Three arginines in a row, carried on a single helix, give this site its character, and the middle one is its most distinctive residue. The target is ribosome-binding factor A from a Patescibacteria group organism, possibly one domain of it; proteins of this family help the small ribosomal subunit mature.

Target sequence: MSGHRDQAEEALLMRLAARYIAREANRDSLITPTRATLAPGRTKATVYVSVFPDTAVESALSFLRRRQHDFFEFLKKESRLSPIPGVRFEFDLGEKNRQHLDDISRKL

The binder is a nanobody, a single antibody domain that reaches its target mainly through three loops, CDR1, CDR2 and CDR3.

Starting binder sequence: EVKLVESGGGLVQPGGSLRLSCAASGSTRIINAMGWYRQTPGKQRDLVADINSNGIAWYGDSVKGRFTISRDNTKNTVYLQMNSLKPEDTAVYYCYGILGKDDEYWGQGTQVTVSS

Predicted starting complex, target first:
Amino acid sequence: MSGHRDQAEEALLMRLAARYIAREANRDSLITPTRATLAPGRTKATVYVSVFPDTAVESALSFLRRRQHDFFEFLKKESRLSPIPGVRFEFDLGEKNRQHLDDISRKL
Amino acid sequence: EVKLVESGGGLVQPGGSLRLSCAASGSTRIINAMGWYRQTPGKQRDLVADINSNGIAWYGDSVKGRFTISRDNTKNTVYLQMNSLKPEDTAVYYCYGILGKDDEYWGQGTQVTVSS
Repeated sequence: MSGHRDQAEEALLMRLAARYIAREANRDSLITPTRATLAPGRTKATVYVSVFPDTAVESALSFLRRRQHDFFEFLKKESRLSPIPGVRFEFDLGEKNRQHLDDISRKL
Repeated sequence: EVKLVESGGGLVQPGGSLRLSCAASGSTRIINAMGWYRQTPGKQRDLVADINSNGIAWYGDSVKGRFTISRDNTKNTVYLQMNSLKPEDTAVYYCYGILGKDDEYWGQGTQVTVSS
């Protein structure tokens, strides 16, 4: 088990990603961080996102990829993480599948 | 205007190796991130590898351990050493680079074919 420090840092990364996205993203799509994973050594992390509508996934990931360096600078300003991880954004296919199952359950 | 030129693709037998290069011209600034995606017909582009200006590298799960990305910031050039190639690695490999917040650049792609 990676321990409580990694879980706390992963939660912080999600919150900071949400604040960054709220500040920087346009209103054409909704981009929501859903989880984060911190690699061994804590120099790299992945923040997973869900995107609405589903047709905006590729444009949302392109936007986030373009902003990876700016998000790194945001982390430096807004956190005490040491080291500051490089962050890559990925689409959360697991969250999409979970939402679909929830929708089916509600209809029944 | 930044332009990205890939080289090094081609036909190789399974188990073989290739080295891709991608040189960026038209910028005196160090490009923030450079790397490759690959695409097979009918599918979305998948990350192969990328590397930022600080040397932090990311690999797709299917290539981790077999591929190595590196860069030369003085030449704005990124290299992908591809070892232990498999037929599943057959794809068009697109170089990309990110200079600023909204400056994303893509190469035209180079074909890699792994077949006996």

Numbering runs sequentially along each chain, not by an antibody scheme. The arginines are R65, R66 and R67 of the target. Nearby lie K44 and R88, also positive, the acids E24, E58 and D70, and a less charged patch around Q68, H69, F72 and G86.

No laboratory measurement stands behind these notes: the structures are computed, and each effect is called from how a structure prediction model scores the interface. Each trial alters the best design so far, and its changes are kept only if the prediction improves.

## Trial 1: I98Y

Binder residue I98 sits in CDR3, where its greasy side chain rests against target R65 and R66. The change swaps it for a larger aromatic with a hydroxyl group.

Model output for I98Y: impaired binding to the target. The starting design stays the best so far. The model gives no trustworthy placement for Y98, so its contacts cannot be read; the extra bulk may be hard to fit here.

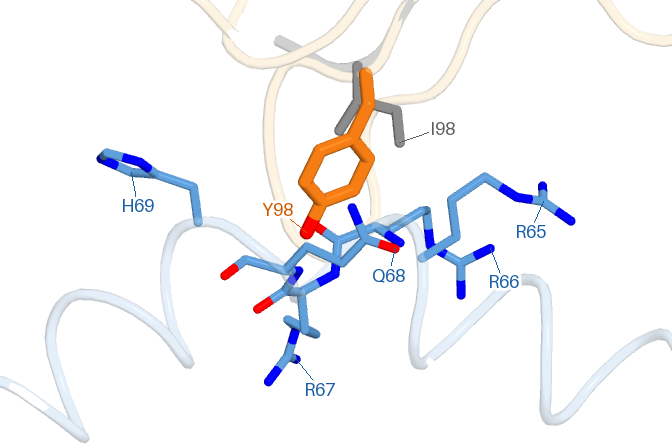
Close-up of I98Y, old side chain gray, new one orange and target residues blue (R65, R66, Q68 and H69 among them), with the variant laid onto the earlier design's pose. Each close-up shows one of several predicted models, with close polar atoms joined by dashes; the text goes by what most predictions agree on, which may be fewer bonds.

## Trial 2: D50Y, I56N, D102N

Two changes fall in CDR2 and one in CDR3. D50 only grazes target R88, I56 lies against K44, and D102 forms salt bridges with R66 and R67.

The predicted outcome of D50Y, I56N and D102N together is a loss of binding to the target. None is carried forward. The new side chains have no reliable modelled position. Asparagine is neutral, so losing the charge of D102 beside two arginines is a plausible cause, but the trial cannot separate the three changes.

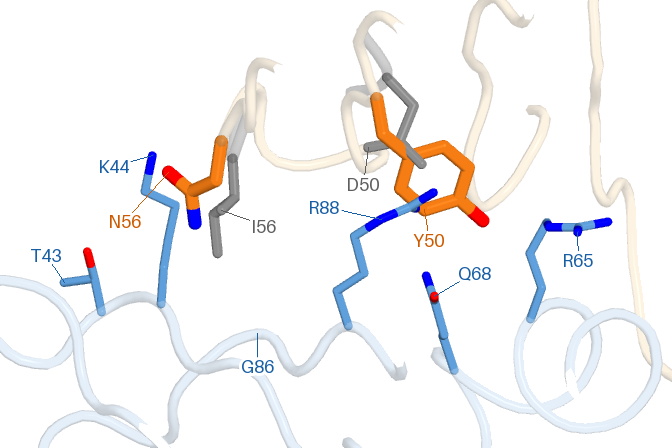
Close-up of D50Y and I56N, laid onto the earlier design's pose, with target residues including K44, R65, G86 and R88.

## Trial 3: N52W

N52, in CDR2, makes no steady contact with the target. The change puts the largest aromatic side chain in its place.

As a result of N52W, predicted affinity increases, and by a large margin. W52 is carried forward. It now lies against target Q68, H69, F72 and G86, while D102 gains a packing contact with R67 and I56 loses its contact with K44. The likely reason is that a broad aromatic surface covers a patch that asparagine leaves open.

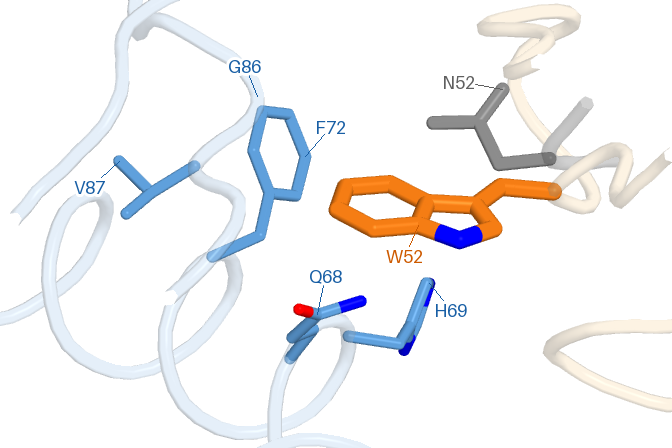
Close-up of N52W with target residues Q68, H69, F72, G86 and V87.

## Trial 4: A33S, D103Q, E104D

A33 in CDR1 and D103 in CDR3 have no steady contact with the target. E104, also in CDR3, forms a salt bridge with R65 and packs against R66.

Predicted status of A33S, D103Q and E104D: affinity improved over the best design so far. All three are carried forward. S33 just brushes Q68, Q103 still has no steady contact, and D104 keeps the packing on R66 but not the salt bridge with R65. Elsewhere, D50 gains a salt bridge with R88, Y37 a hydrogen bond to it, and L47 packs against it. These new contacts around R88 may account for the gain, though which change brings them is unclear.

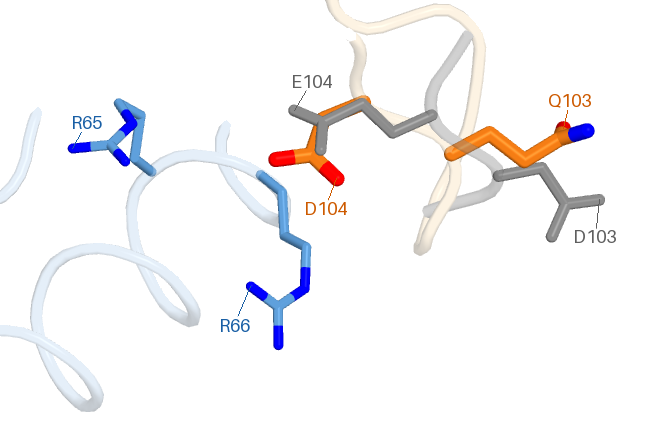
Close-up of E104D and D103Q with target residues R65 and R66.

## Trial 5: W58V, G100D, D102W

W58, in CDR2, spreads over target K44, A45, G86, V87 and R88. In CDR3, G100 comes only marginally near R66, and D102 holds its salt bridges with R66 and R67.

Model output for W58V, G100D and D102W: severely impaired binding to the target. The best design so far is unchanged. No confident placement comes back for the new residues. The set removes a large aromatic surface and a negative charge facing two arginines; either loss could matter, and the trial does not say which.

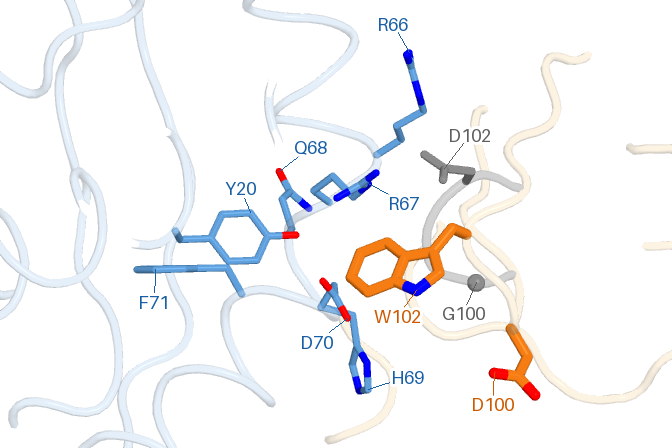
Close-up of D102W and G100D, laid onto the earlier design's pose, with target residues including R66, R67, H69 and D70.

## Trial 6: Y96W

Y96, in CDR3, packs against target R65. The change trades one aromatic for a larger one.

The predicted outcome of Y96W is no real change in binding to the target. Y96 is kept. W96 still packs on R65, Q44 now packs on and hydrogen-bonds to E58, and the backbone of D102 hydrogen-bonds to R66. The two aromatics probably do the same job against R65; why the added contacts bring no gain is not evident.

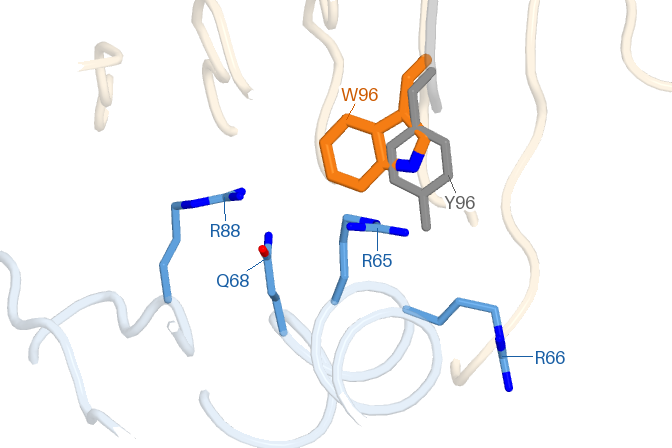
Close-up of Y96W with target residues R65, R66, Q68 and R88.

## Trial 7: W52N

This change returns position 52, in CDR2, to the asparagine of the starting design. W52 currently packs on target Q68, F72 and G86.

As a result of W52N, predicted affinity decreases. W52 stays. N52 makes no steady contact, and W58 loses its contact with A45. The small polar side chain probably cannot replace the aromatic surface.

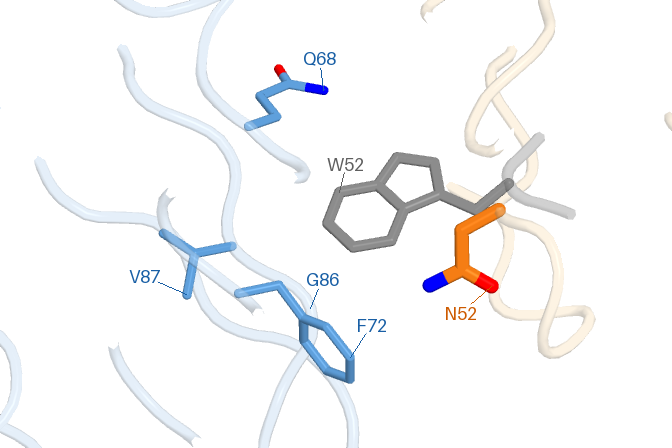
Close-up of W52N with target residues Q68, F72, G86 and V87.

## Trial 8: N32L

N32, in CDR1, packs against target H69. The change replaces a polar side chain with a greasy one of similar size.

Predicted status of N32L: affinity improved over the best design so far. L32 is carried forward. It still packs on H69, now joined there by I98 and by S33, which also hydrogen-bonds to H69. A nonpolar side chain may suit this close-packed spot better than asparagine.

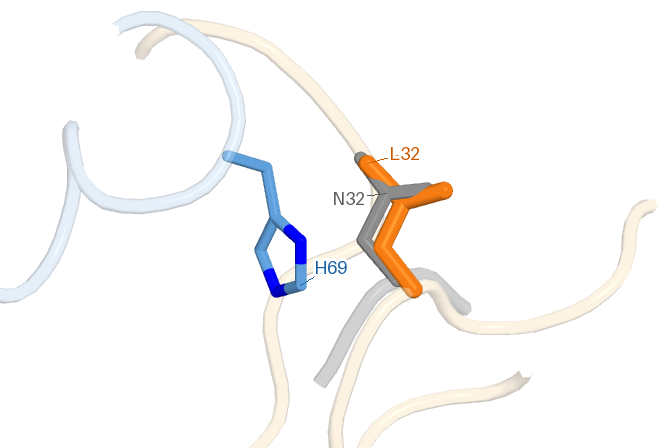
Close-up of N32L with target residue H69.

## Trial 9: W58F

W58, in CDR2, covers target K44, A45, G86, V87 and R88. Here it changes alone, to a smaller aromatic.

Model output for W58F: essentially unaltered binding to the target. W58 is kept. F58 still packs on K44, G86 and R88 but no longer on A45 or V87. An aromatic ring of either size seems to be enough here.

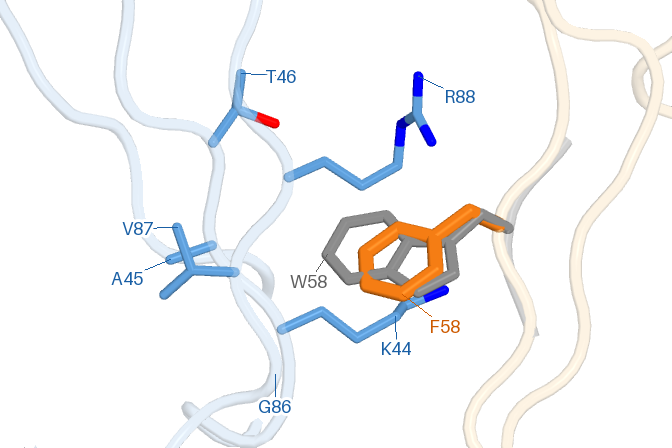
Close-up of W58F with target residues K44, A45, T46, G86, V87 and R88.

## Trial 10: A57V

A57, in CDR2, meets the target through its backbone, which hydrogen-bonds to K44. The change enlarges the side chain.

The predicted outcome of A57V is no real change in binding to the target. A57 is kept. V57 makes the same backbone hydrogen bond, which likely explains why the side chain matters little.

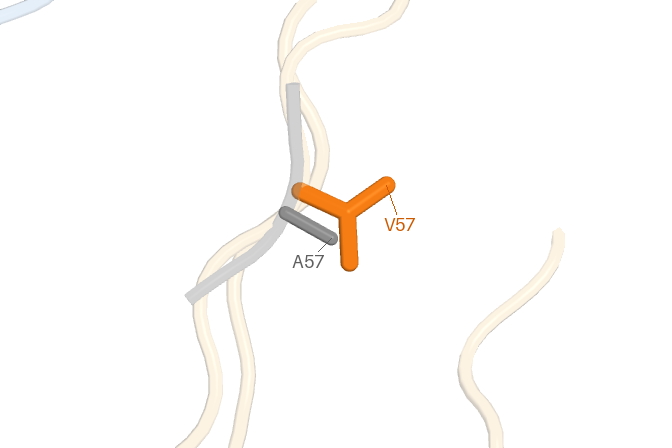
Close-up of A57V, with no target residue close enough to be drawn.

## Trial 11: S33A, D50P, D102S

S33, in CDR1, packs on target H69 and hydrogen-bonds to it. D50, in CDR2, has a salt bridge with R88, and D102, in CDR3, has salt bridges with R66 and R67.

As a result of S33A, D50P and D102S, predicted affinity decreases sharply. None is carried forward. The altered residues have no dependable pose. Two negative charges facing arginines disappear together, a plausible cause, but no single change can be blamed.

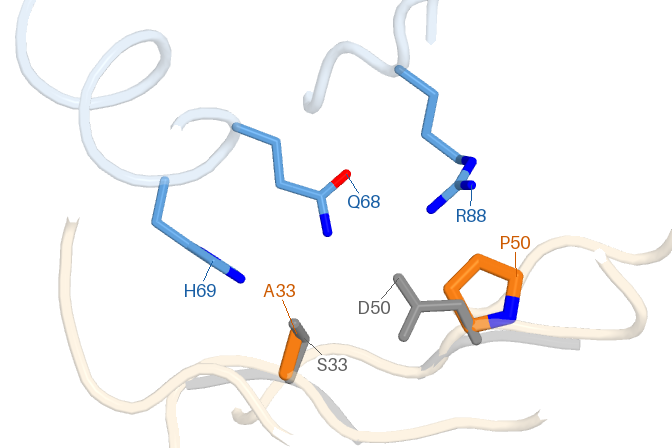
Close-up of D50P and S33A, laid onto the earlier design's pose, with target residues Q68, H69 and R88.

## Trial 12: I98G

I98, in CDR3, now packs on target R66, Q68 and H69. Glycine removes the side chain altogether.

Predicted status of I98G: affinity strongly diminished versus the best design so far. I98 stays. G98 has no steady contact, and S33 loses both its contacts with H69, although the backbone of L32 gains a hydrogen bond there. The missing nonpolar bulk is the likely reason.

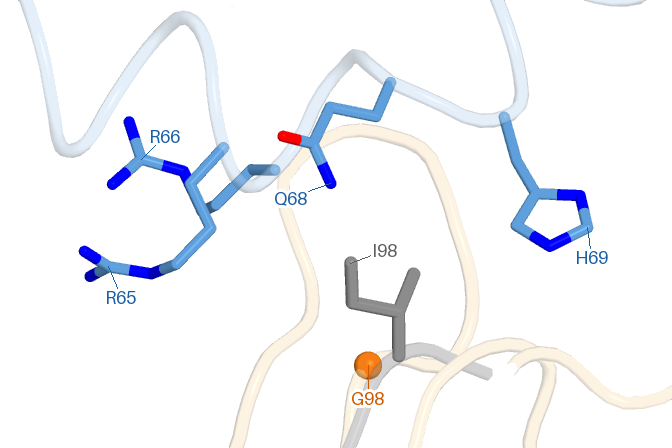
Close-up of I98G with target residues R65, R66, Q68 and H69.

## Trial 13: K101D

K101, in CDR3, forms salt bridges with target E24 and D70 and packs on R67 and D70, despite lying near the like charge of R67. The change reverses its own charge.

Model output for K101D: severely impaired binding to the target. K101 stays. D101 makes only a marginal contact with R66; S33 no longer packs on H69, nor W106 on R65. A negative side chain cannot pair with E24 and D70, which probably outweighs any relief near R67.

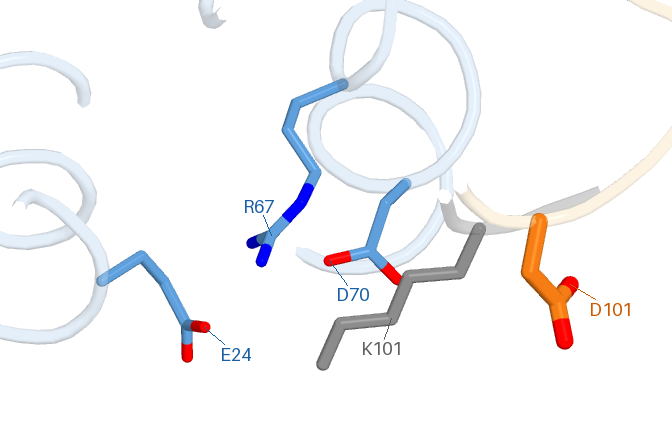
Close-up of K101D with target residues E24, R67 and D70.

## Trial 14: I98P

I98 again packs on target R66, Q68 and H69. Proline is also nonpolar, but smaller and more rigid.

The predicted outcome of I98P is a large loss of binding to the target. I98 stays. P98 only skims R65 and R66, S33 loses its contacts with H69, and K101 loses its salt bridge with E24. New backbone hydrogen bonds, from L32 to H69 and from K101 to R67, do not make up for this. Proline probably fills the spot too poorly.

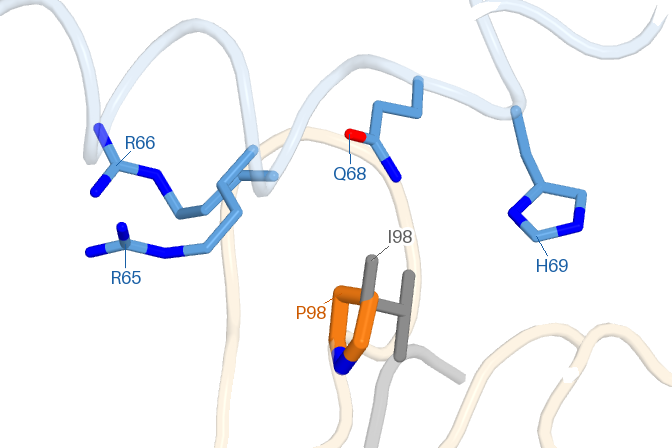
Close-up of I98P with target residues R65, R66, Q68 and H69.

## Trial 15: W52L

W52, in CDR2, packs on target Q68, H69, F72 and G86. Leucine keeps the greasy character but not the aromatic ring.

As a result of W52L, predicted affinity decreases sharply. W52 stays. The model does not settle on a pose for L52, so the contacts explain little; the smaller, non-aromatic surface is the likely weakness.

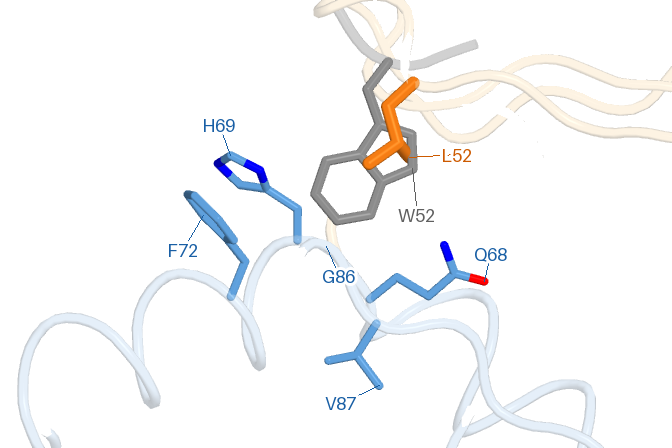
Close-up of W52L with target residues Q68, H69, F72, G86 and V87.

## Trial 16: S33Y

S33, in CDR1, packs on and hydrogen-bonds to target H69. Tyrosine keeps a hydroxyl group but adds a large ring.

Predicted status of S33Y: affinity strongly diminished versus the best design so far. S33 stays. Y33 cannot be placed with confidence; its size is the probable problem.

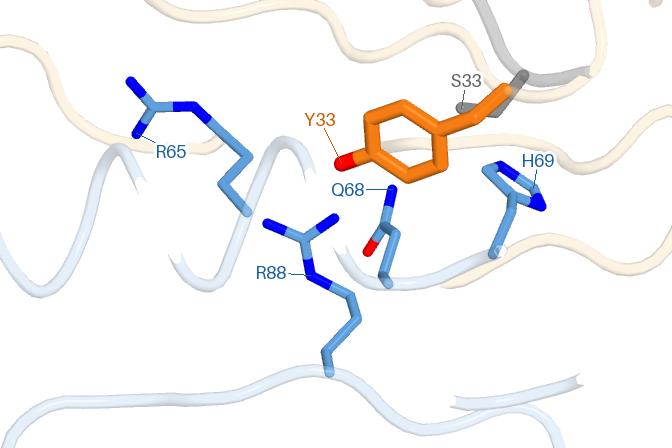
Close-up of S33Y, laid onto the earlier design's pose, with target residues R65, Q68, H69 and R88.

## Trial 17: S33H

The same serine, with the same contacts to target H69, now becomes histidine, a mid-sized aromatic.

Model output for S33H: impaired binding to the target. S33 stays. H33 packs on Q68 and H69 but lacks the hydrogen bond, while W52 loses its contacts with both residues and I98 its contact with H69. The bulkier ring may crowd out these neighbors.

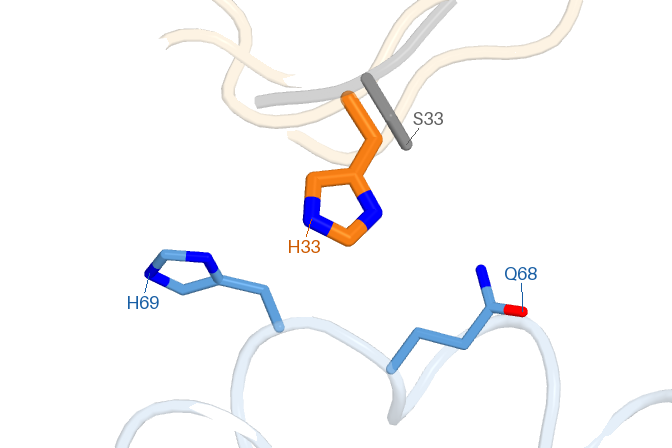
Close-up of S33H with target residues Q68 and H69.

## The final design

The best design overall is the one reached in trial 8. It carries N32L, A33S, N52W, D103Q and E104D, and is predicted to bind far better than the start.

Final binder sequence: EVKLVESGGGLVQPGGSLRLSCAASGSTRIILSMGWYRQTPGKQRDLVADIWSNGIAWYGDSVKGRFTISRDNTKNTVYLQMNSLKPEDTAVYYCYGILGKDQDYWGQGTQVTVSS

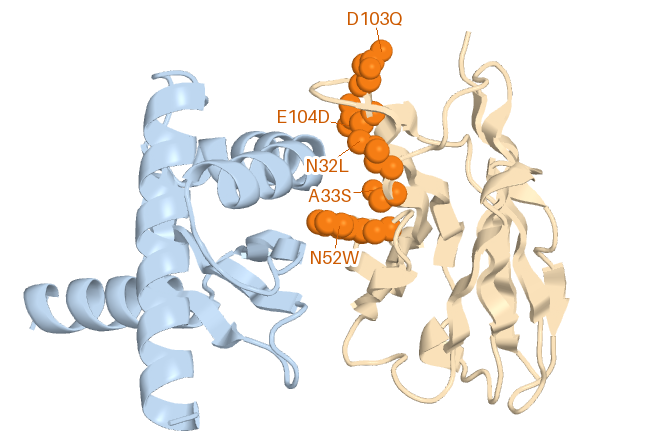
The whole final complex, target pale blue and binder pale orange, with the side chains that differ from the start as orange spheres.

## What this target wants from a binder

The predictions favor a broad aromatic at position 52, over target Q68, H69, F72 and G86: tryptophan does better than asparagine or leucine. Around H69 they favor leucine at 32, a small serine at 33 rather than tyrosine or histidine, and isoleucine at 98, where tyrosine, glycine and proline all lose. The gain from serine over the original alanine came with other changes, so that preference is less certain.

Charge has to match the neighbor. Lysine at 101 suits E24 and D70, and aspartate there is predicted to be costly. Acids at 50 and 102 suit R88 and the R66–R67 pair; every trial that removed them lost, but always alongside other changes. Aspartate at 104 arrived within a favorable set, so its own share is unknown.

Some positions are forgiving. Tyrosine or tryptophan serves at 96 against R65, and tryptophan or phenylalanine at 58 over K44, G86 and R88. Alanine or valine works at 57, where the backbone makes the contact. What the predictions advise against is bulk at 33, lost nonpolar packing at 98, a small or non-aromatic residue at 52, and negative charge facing E24 and D70.